# Substitution by Substitution: A Minibinder for an Mth938-like Domain Protein

The target is an Mth938-like domain-containing protein from Alphaproteobacteria.

Target sequence: MADQPSPKSFESGFVPGRHIIDTYGNGGFRFAGMSHRGSILMLPSGVRAWDVTEPQAIDRTALRPIQAEAAGIELLLVGTGLDIAAIDPALRGWLKDFGVGLDVMQTGAAARTYNILVAENRKVAAALIAVA

Starting minibinder: QKESLEERIQRLMKENWPRIKAAREEFKKETGKDPFAFGKLSEKDGKLILTITNEDDKGIKLTLN

Structure prediction before any mutation:
């Protein structure tokens, strides 16, 4: 069998720029005339796919992109799904260590709050678990 | 320090965004359906290739420079 390198495939997971969230539901989000099935991160640099599907999976590793862009973020909105859910209580202190506040709410509330704060030019990010 | 793959992807997506956005808009017009936001990236001959698809598995490809 030939030892052949193949082109590697990755999901890009990135749409540059600030975008508001047009709709949510059906397991995903719509923004900028595009759709994504799954959870998303709304960051100062752009929008990324997020592989977190439940609040219990939110940890420091899952929020590393927030830490990486912390200079541009005053507040992280976390949308935990259809219902508000507890997340690891250590995360608020950890985020505060690099200057990021934390608000946790249902995904729909987080999406709407995100759009409002972006429209006001606030330094906000969002980590949103998709809902059906 | 060296640019990670993630940093390279972000830079190239940002640098090529006007082309990517225009291609997505035309693709949406031609197919009548929203393209998937993130697409797939592959690497060939040192260049990243973005494949943009929709729910019907129709697609377009762009070389990111």
């Amino acid at each position: 069998m030939a030892d052949q390198p193949s082109p590697k495939s990755f999901e890009s997971g990135f749409v540059p720029g600030r975008h508001i969230i047009d709709t949510y539901g059906n397991g995903g989000f719509r923004f900028a005339g595009m759709s994504h099935r799954g959870s998303i991160l709304m960051l100062p640099s752009g929008v990324r796919a997020w592989d977190v599907t439940e609040p219990q999976a939110i940890d420091r590793t899952a929020l590393r992109p927030i830490q990486a862009e912390a200079a541009g973020i005053e507040l992280l909105l976390v949308g935990t799904g259809l219902d508000i859910a507890a997340i690891d209580p250590a995360l608020r202190g950890w985020l505060k260590d690099f200057g990021v506040g934390l608000d946790v709410m249902q995904t729909g509330a987080a999406a709407r709050t995100y759009n409002i704060l972006v429209a006001e030019n606030r330094k906000v990010a969002a980590a949103l678990i998709a809902v059906a | 320090q060296k640019e990670s793959l993630e940093e390279r992807i972000q830079r190239l997506m940002k640098e090529n965004w006007p082309r990517i956005k225009a291609a997505r808009e035309e693709f949406k017009k031609e197919t009548g359906k929203d393209p998937f936001a993130f697409g797939k990236l592959s690497e060939k001959d040192g260049k990243l290739i973005l494949t943009i698809t929709n729910e019907d598995d129709k697609g377009i490809k762009l070389t990111l420079n």

Every structure here is a computer model, and whether each change helped or hurt binding was likewise predicted, never checked by experiment.

## 1. Gln10Glu and Leu41Ala

Gln10, on the binder's first helix, packed against the target's Phe14. Leu41, on the first strand, packed on the target's Phe10 and Ser12 and shared a backbone hydrogen bond with Phe10. All told, the Gln10Glu and Leu41Ala variant was predicted to bind the target no differently, so the starting design remained the best so far. Glu10 kept Phe14 and added a salt bridge with the target's Arg48, while Ala41 kept only the backbone bond. The new charge pair may have offset the lost leucine packing.

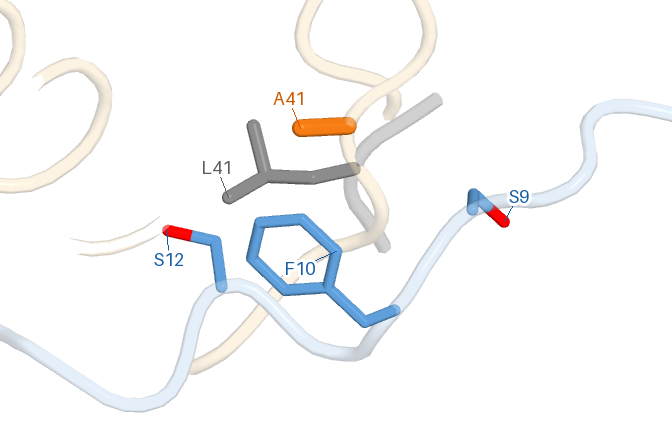
Leu41Ala in close-up, with the old side chain gray, the new one orange and the target's Ser9, Phe10 and Ser12 blue. These views use one predicted model apiece and draw its polar contacts as dashes; the discussion ignores those that don't recur across predictions.

## 2. Glu43Asp and Glu55Asp

Glu43, on the first strand, paired backbone to backbone with the target's Lys8. Glu55, in a loop, formed a salt bridge with the target's Arg37. With Glu43Asp and Glu55Asp installed, the binder was predicted to be an inferior binder, and the starting design was kept. Both contacts survived, though the binder's Met13 no longer packed on the target's Pro16. Aspartate's shorter side chain may hold a charged partner less well, but the contacts explain little here.

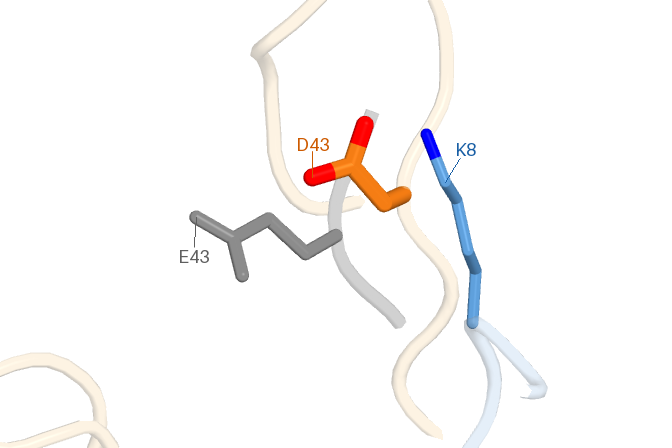
Glu43Asp in close-up, beside the target's Lys8.

## 3. Leu41Ala

This variant made the strand substitution alone. Leu41 packed on the target's Phe10 and Ser12, alongside its backbone bond to Phe10. Put simply, Leu41Ala was predicted to make this binder stick to the target much less tightly; the starting design stayed in place. Ala41 retained the backbone bond but not the packing, probably because its side chain is so small. The same change fared better beside Gln10Glu, which suggests that the acid at position 10 compensates.

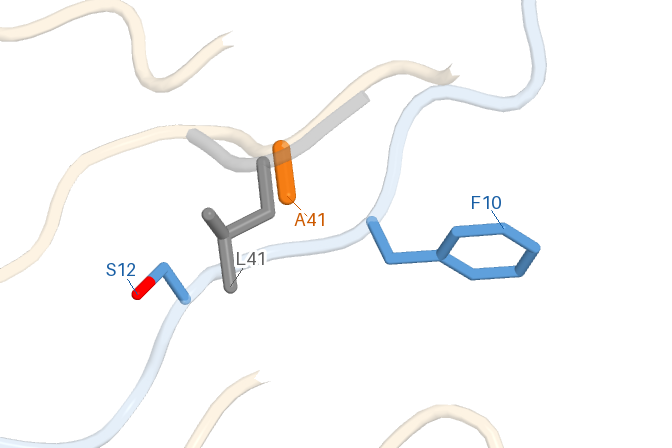
Leu41Ala in close-up, with the target's Phe10 and Ser12.

## 4. Phe38Tyr and Lys40Leu

Phe38, in a loop, packed on the target's Gly13, Phe14, Val15, His36, Val47, Arg48 and Ala49, and its backbone bonded to Ser12. Lys40, on the first strand, only grazed Phe10, Glu11 and Ser12. As for Phe38Tyr with Lys40Leu, the binder was predicted to end up binding far worse, and the starting design was retained. The model gave no trustworthy placement for the variant, so its new contacts cannot be read. Tyrosine's added hydroxyl may be unwelcome in such a crowded contact, but the two changes were not separated.

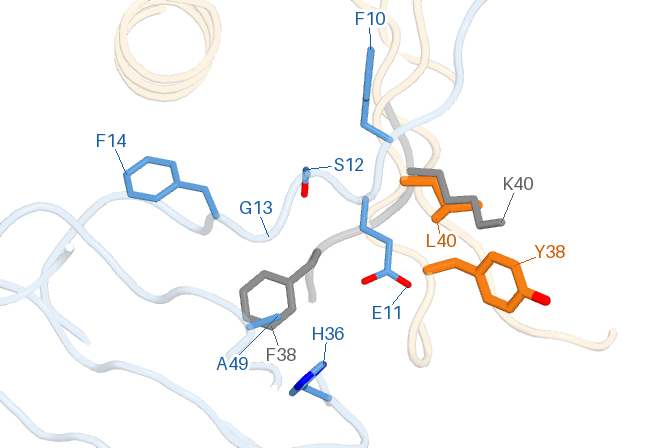
Phe38Tyr and Lys40Leu, laid onto the earlier design's pose, near target residues including Phe10, Phe14, His36 and Ala49.

## 5. Pro35Tyr and Phe38Tyr

Pro35, in the same loop as Phe38, made a backbone-to-backbone hydrogen bond with the target's Ser35. Phe38 had the broad packing just described. Pro35Tyr with Phe38Tyr — call: predicted to be far worse. The starting design was carried on. Again the variant's position on the target was too uncertain to interpret. Tyrosine is much bulkier than proline, which may disturb the loop, but the blame cannot be divided between the two positions.

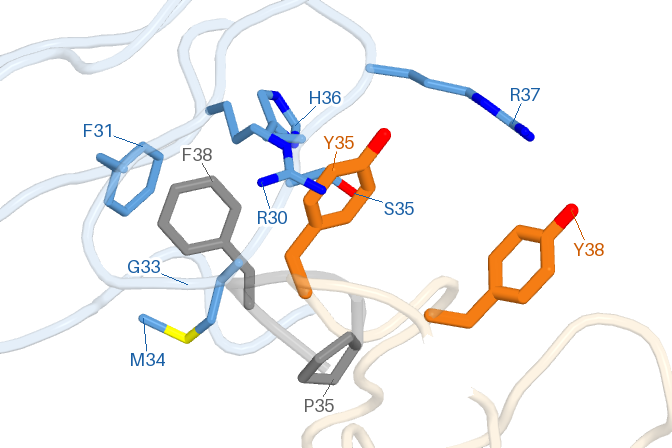
Pro35Tyr and Phe38Tyr, laid onto the earlier design's pose, near target residues including Phe31, Met34, Ser35 and Arg37.

## 6. Leu5Met and Ile9Tyr

These residues sit one turn apart on the first helix. Leu5 packed on the target's Phe10, while Ile9 made only slight contact with Ser12. All told, the Leu5Met and Ile9Tyr variant was predicted to bind the target about equally well, and the starting design kept its place. Met5 had no lasting contact, whereas Tyr9 packed on Phe10. One aromatic contact thus seems to have replaced one greasy contact on the same target residue.

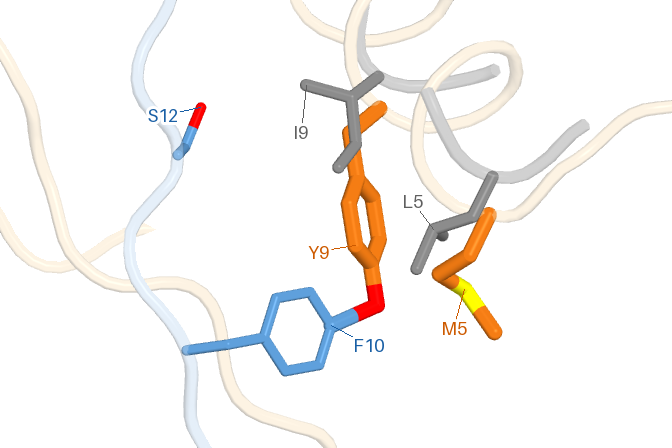
Leu5Met and Ile9Tyr in close-up, with the target's Phe10 and Ser12.

## 7. Trp17Met and Lys40Leu

Trp17, on the first helix, packed on the target's Val15, Pro16 and Met34. Lys40 again made only marginal contacts. With Trp17Met and Lys40Leu installed, the binder was predicted to be a far inferior binder, so the starting design went forward. No reliable pose emerged to show what replaced the old contacts. Methionine lacks tryptophan's broad aromatic surface, a plausible cause, though Lys40Leu may have contributed.

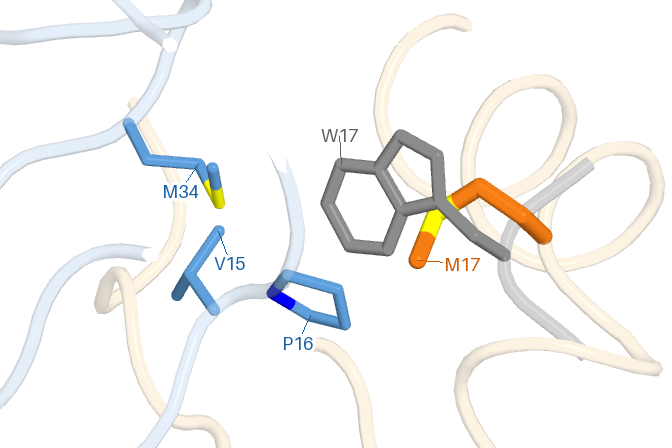
Trp17Met in close-up, with the target's Val15, Pro16 and Met34.

## 8. Asp34Glu and Lys61Asp

Asp34, in a loop, formed a salt bridge with the target's Arg30 and packed on Met34. Lys61, on the third strand, had no steady contact with the target. Put simply, Asp34Glu with Lys61Asp was predicted to make this binder stick to the target much more tightly, and this variant became the best design so far. Yet Glu34 only brushed Gly33, and Asp61 touched nothing steadily. Elsewhere, the binder's Ile9 gained packing on Glu11 and Met13 on Gly13, while Pro35 and Gly39 gave up backbone bonds. These contacts do not explain so large a gain, nor show which substitution mattered.

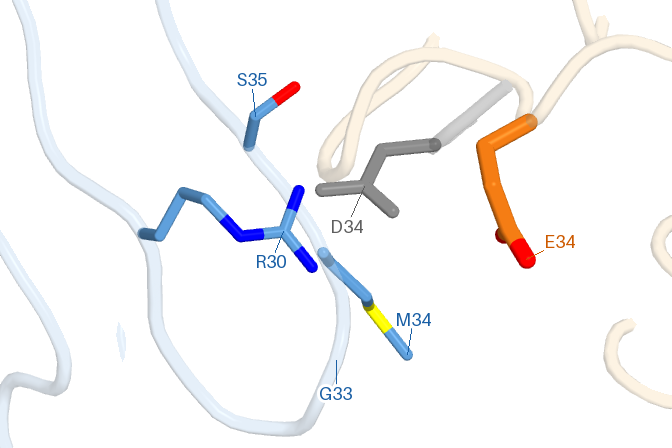
Asp34Glu in close-up, with the target's Arg30, Gly33, Met34 and Ser35.

## 9. Ile9Thr

Ile9, on the first helix, now packed on the target's Glu11. As for Ile9Thr, the binder was predicted to end up binding far worse, leaving the previous variant as the best. Thr9 packed on Ser12 instead. The binder's Glu34 gained packing on Arg30, Gly33 and Met34, but Met13 lost Gly13, and Phe38 lost its packing on Phe31 and a backbone bond to Gly13. Threonine is smaller and more polar than isoleucine, which may weaken this part of the helix when nothing else changes.

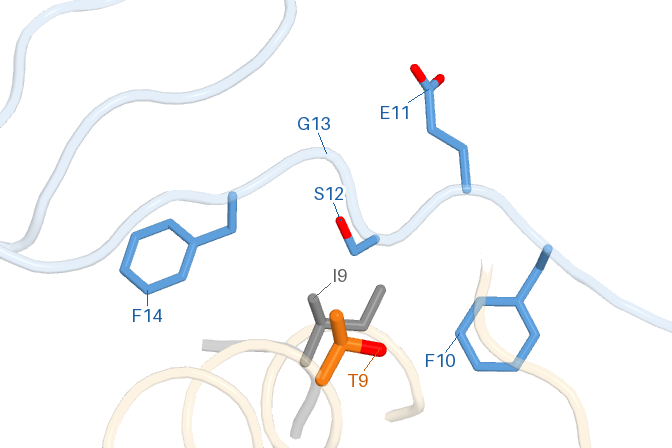
Ile9Thr in close-up, with the target's Phe10, Glu11, Ser12, Gly13 and Phe14.

## 10. Gln10Glu and Phe36Glu

Gln10, on the first helix, packed on the target's Phe14. Phe36, in a loop, lightly touched Ser35 and Arg37. Gln10Glu with Phe36Glu — call: predicted to be worse. The best design so far did not change. Glu10 formed a salt bridge with Arg48, but Glu36 only grazed Ser35. The binder's Ile9, Met13 and Ala37 each lost a packing contact. Replacing an aromatic ring with a charged group may have cost more than the salt bridge returned.

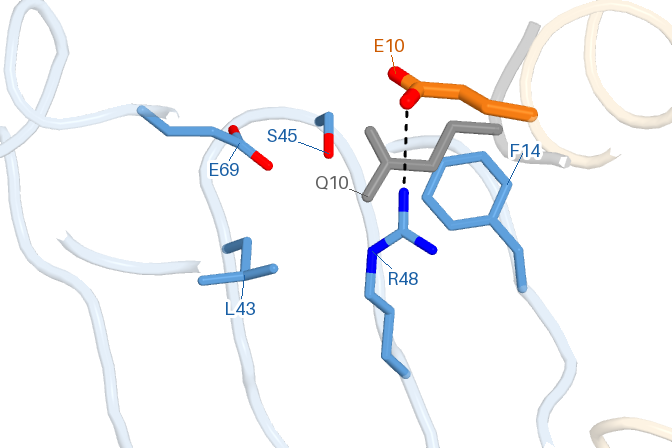
Gln10Glu in close-up, with target residues including Phe14 and Arg48.

## 11. Ile9Thr, Gln10Glu and Leu41Ala

Ile9 packed on the target's Glu11 and Gln10 on Phe14. Leu41 packed on Ser12 and Gly13, with backbone bonds to Phe10 and Glu11. All told, the Ile9Thr, Gln10Glu and Leu41Ala variant was predicted to bind the target more strongly, and it became the best design so far. Thr9 and Ala41 both packed on Phe10, while Glu10 kept Phe14 and took over the salt bridge with Arg48 that the binder's Glu6 had made. Acid at position 10 may make the smaller neighbors tolerable, but the gain belongs to the trio.

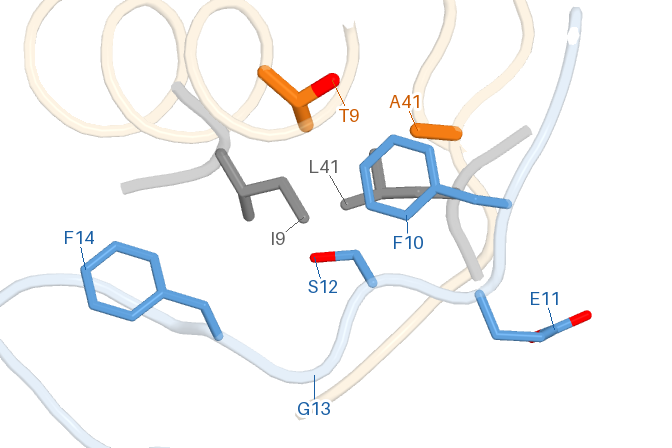
Ile9Thr and Leu41Ala in close-up, with the target's Phe10, Glu11, Ser12, Gly13 and Phe14.

## 12. Glu6Tyr

Glu6, on the first helix, packed on the target's Phe10. With Glu6Tyr installed, the binder was predicted to be a much poorer binder, and the three-substitution variant remained the best. Tyr6 still packed on Phe10, but the binder's Leu5 lost Lys8 and Met13 lost Val15. The loss of a negative charge near the target's basic Arg48 may be part of the reason.

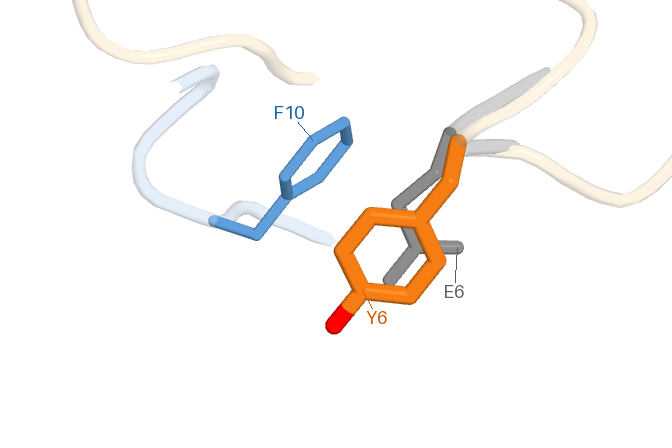
Glu6Tyr in close-up, with the target's Phe10.

## 13. Leu5Lys, Glu10Asp and Lys40Leu

Leu5 packed on the target's Lys8 and Phe10. Glu10 packed on Phe14 and paired with Arg48, and Lys40 packed on Glu11. Put simply, Leu5Lys, Glu10Asp and Lys40Leu together were predicted to make this binder stick to the target far less tightly, so the best design so far held. Asp10 preserved both contacts, but Lys5 had no steady partner and Leu40 only skimmed Phe10 and Glu11. A charged lysine is a poor substitute for leucine against Phe10, though the three effects remain entangled.

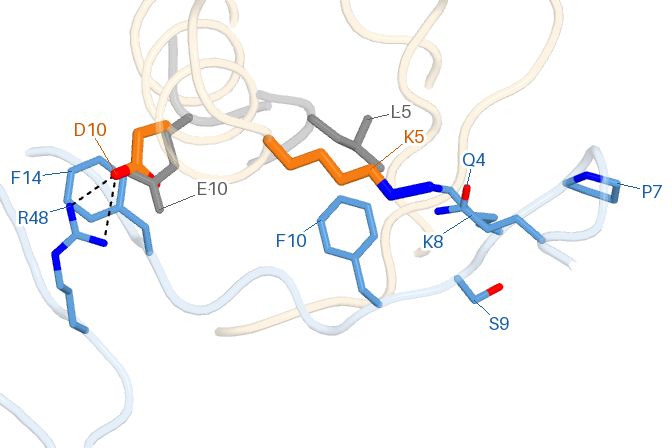
Leu5Lys and Glu10Asp in close-up, with target residues including Lys8, Phe10, Phe14 and Arg48.

## 14. Pro35Arg, Lys40Arg and Ser42Glu

Pro35 made its backbone bond with the target's Ser35. On the first strand, Lys40 packed on Glu11 and Ser42 on Ser9. As for Pro35Arg, Lys40Arg and Ser42Glu, the binder was predicted to end up binding far worse, and the best design so far was unchanged. The variant could not be placed with confidence. All three new side chains are larger, so crowding is possible, but no single one can be blamed.

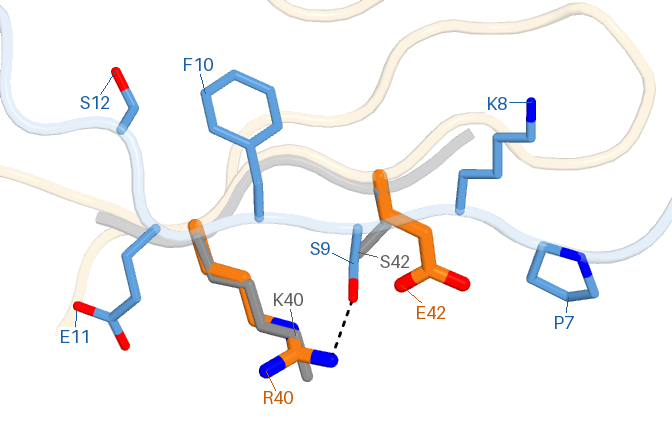
Lys40Arg and Ser42Glu in close-up, with target residues including Ser9 and Glu11.

## 15. Leu5Ile, Glu10Leu and Phe38Val

Leu5 packed on the target's Lys8 and Phe10, Glu10 held Phe14 and Arg48, and Phe38 filled its wide contact from Gly13 to Ala49. Leu5Ile, Glu10Leu and Phe38Val — call: predicted to be far worse. The design from before this trio was kept. Its pose was too unsure to yield contacts. Losing both an acid and an aromatic ring may account for the drop, though their shares are unknown.

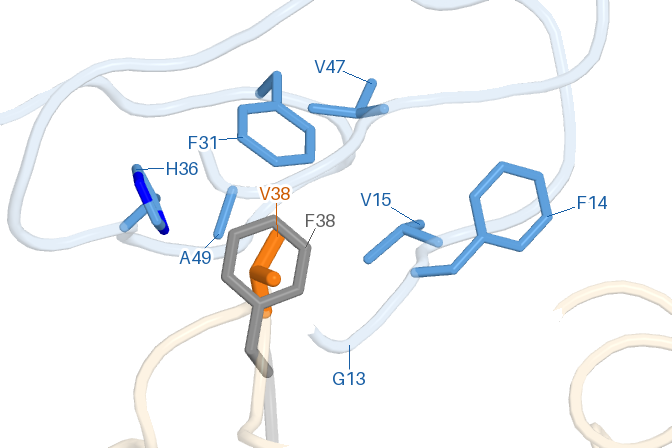
Phe38Val in close-up, with target residues including Phe14, Val15, His36, Val47 and Ala49.

## 16. Arg24Tyr

Arg24, toward the end of the first helix, packed on the target's Met34. All told, the Arg24Tyr variant was predicted to bind the target more strongly, and it became the best design so far. Tyr24 still packed on Met34. The binder's Lys21 now packed on Ala32 and Met34 too, and its side chain hydrogen-bonded to Ala32's backbone. An uncharged aromatic ring probably suits greasy Met34 better than arginine does.

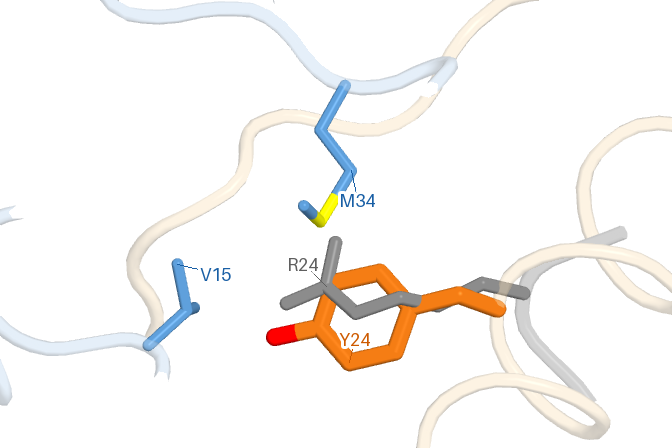
Arg24Tyr in close-up, with the target's Val15 and Met34.

## 17. Leu5Phe, Glu10His and Glu34Leu

Leu5 packed on the target's Lys8, Ser9 and Phe10. Glu10 paired with Arg48 and packed on Phe14, while Glu34 paired with Arg30 and packed on Gly33 and Met34. With Leu5Phe, Glu10His and Glu34Leu installed, the binder was predicted to be a far inferior binder, and the Arg24Tyr variant stayed the best. Phe5 kept Lys8 and Phe10, His10 bonded to Ser12's backbone, and Leu34 packed on Arg30, Gly33 and Ser35. Both salt bridges were gone, a likely but unisolated cause.

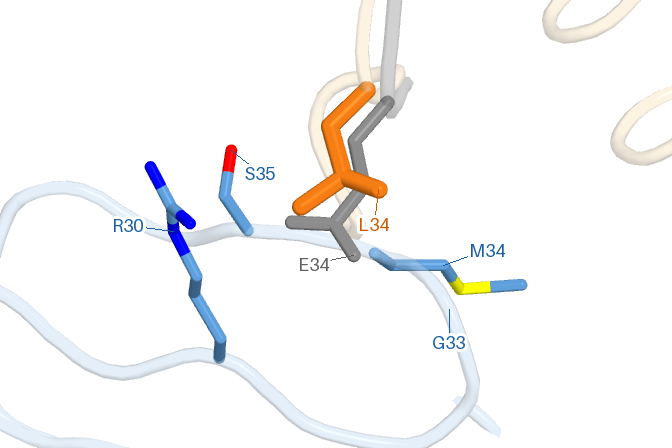
Glu34Leu in close-up, with the target's Arg30, Gly33, Met34 and Ser35.

## 18. Glu6Ser and Glu10Gly

Glu6 packed on the target's Phe10, and Glu10 on Phe14 with its salt bridge to Arg48. Put simply, Glu6Ser with Glu10Gly was predicted to make this binder stick to the target much less tightly, so the Arg24Tyr variant was kept. Ser6 had no steady contact and Gly10 scarcely met Phe14. The binder's Lys21 also lost its bond to Ala32. Removing two acids near basic Arg48 is a likely cause, though their effects were not separated.

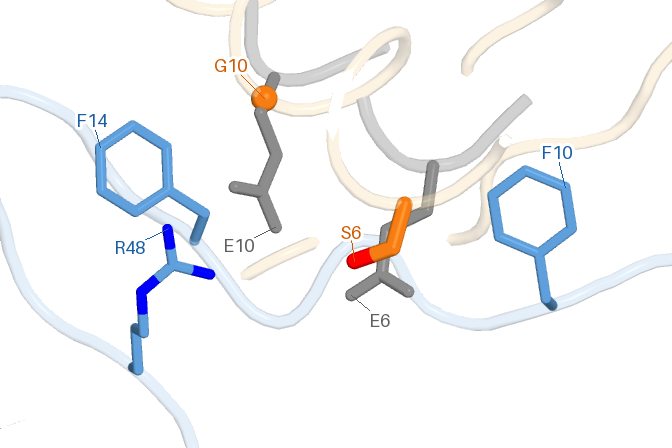
Glu6Ser and Glu10Gly in close-up, with the target's Phe10, Phe14 and Arg48.

## The best design overall

The best design was the Arg24Tyr variant, which also carries Ile9Thr, Gln10Glu, Asp34Glu, Leu41Ala and Lys61Asp. It was predicted to bind far better than the starting design.

Final sequence: QKESLEERTERLMKENWPRIKAAYEEFKKETGKEPFAFGKASEKDGKLILTITNEDDKGIDLTLN

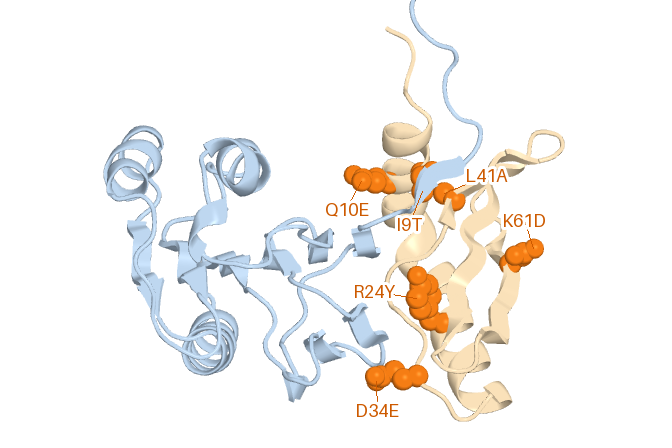
The whole final complex, with the target pale blue, the binder pale orange and the side chains that differ from the start shown as orange spheres.

## What this target wants from a binder

The predictions favor a helix that sets greasy side chains against the target's Phe10, Phe14, Val15, Pro16 and Met34, and acids near its arginines. Tyrosine at position 24 has the clearest support, having been tested alone. Glutamate at 6 is also favored: tyrosine alone did far worse. Glutamate at 10 pairs with Arg48, and every later variant that replaced it fared far worse, always alongside other changes.

Phenylalanine at 38 and tryptophan at 17 appear to anchor the interface, and proline at 35 and lysine at 40 also look worth keeping, though none was tested alone. At 5, leucine is the safer choice; methionine was tolerated beside Ile9Tyr. Glutamate at 34 is favored with less certainty, since its gain came with Lys61Asp.

Positions 9 and 41 depend on context: threonine and alanine each did far worse alone, yet both belong to the best design alongside Glu10. The predictions advise against removing the acids at 6 and 10, trimming the large aromatics, or judging a substitution apart from its neighbors.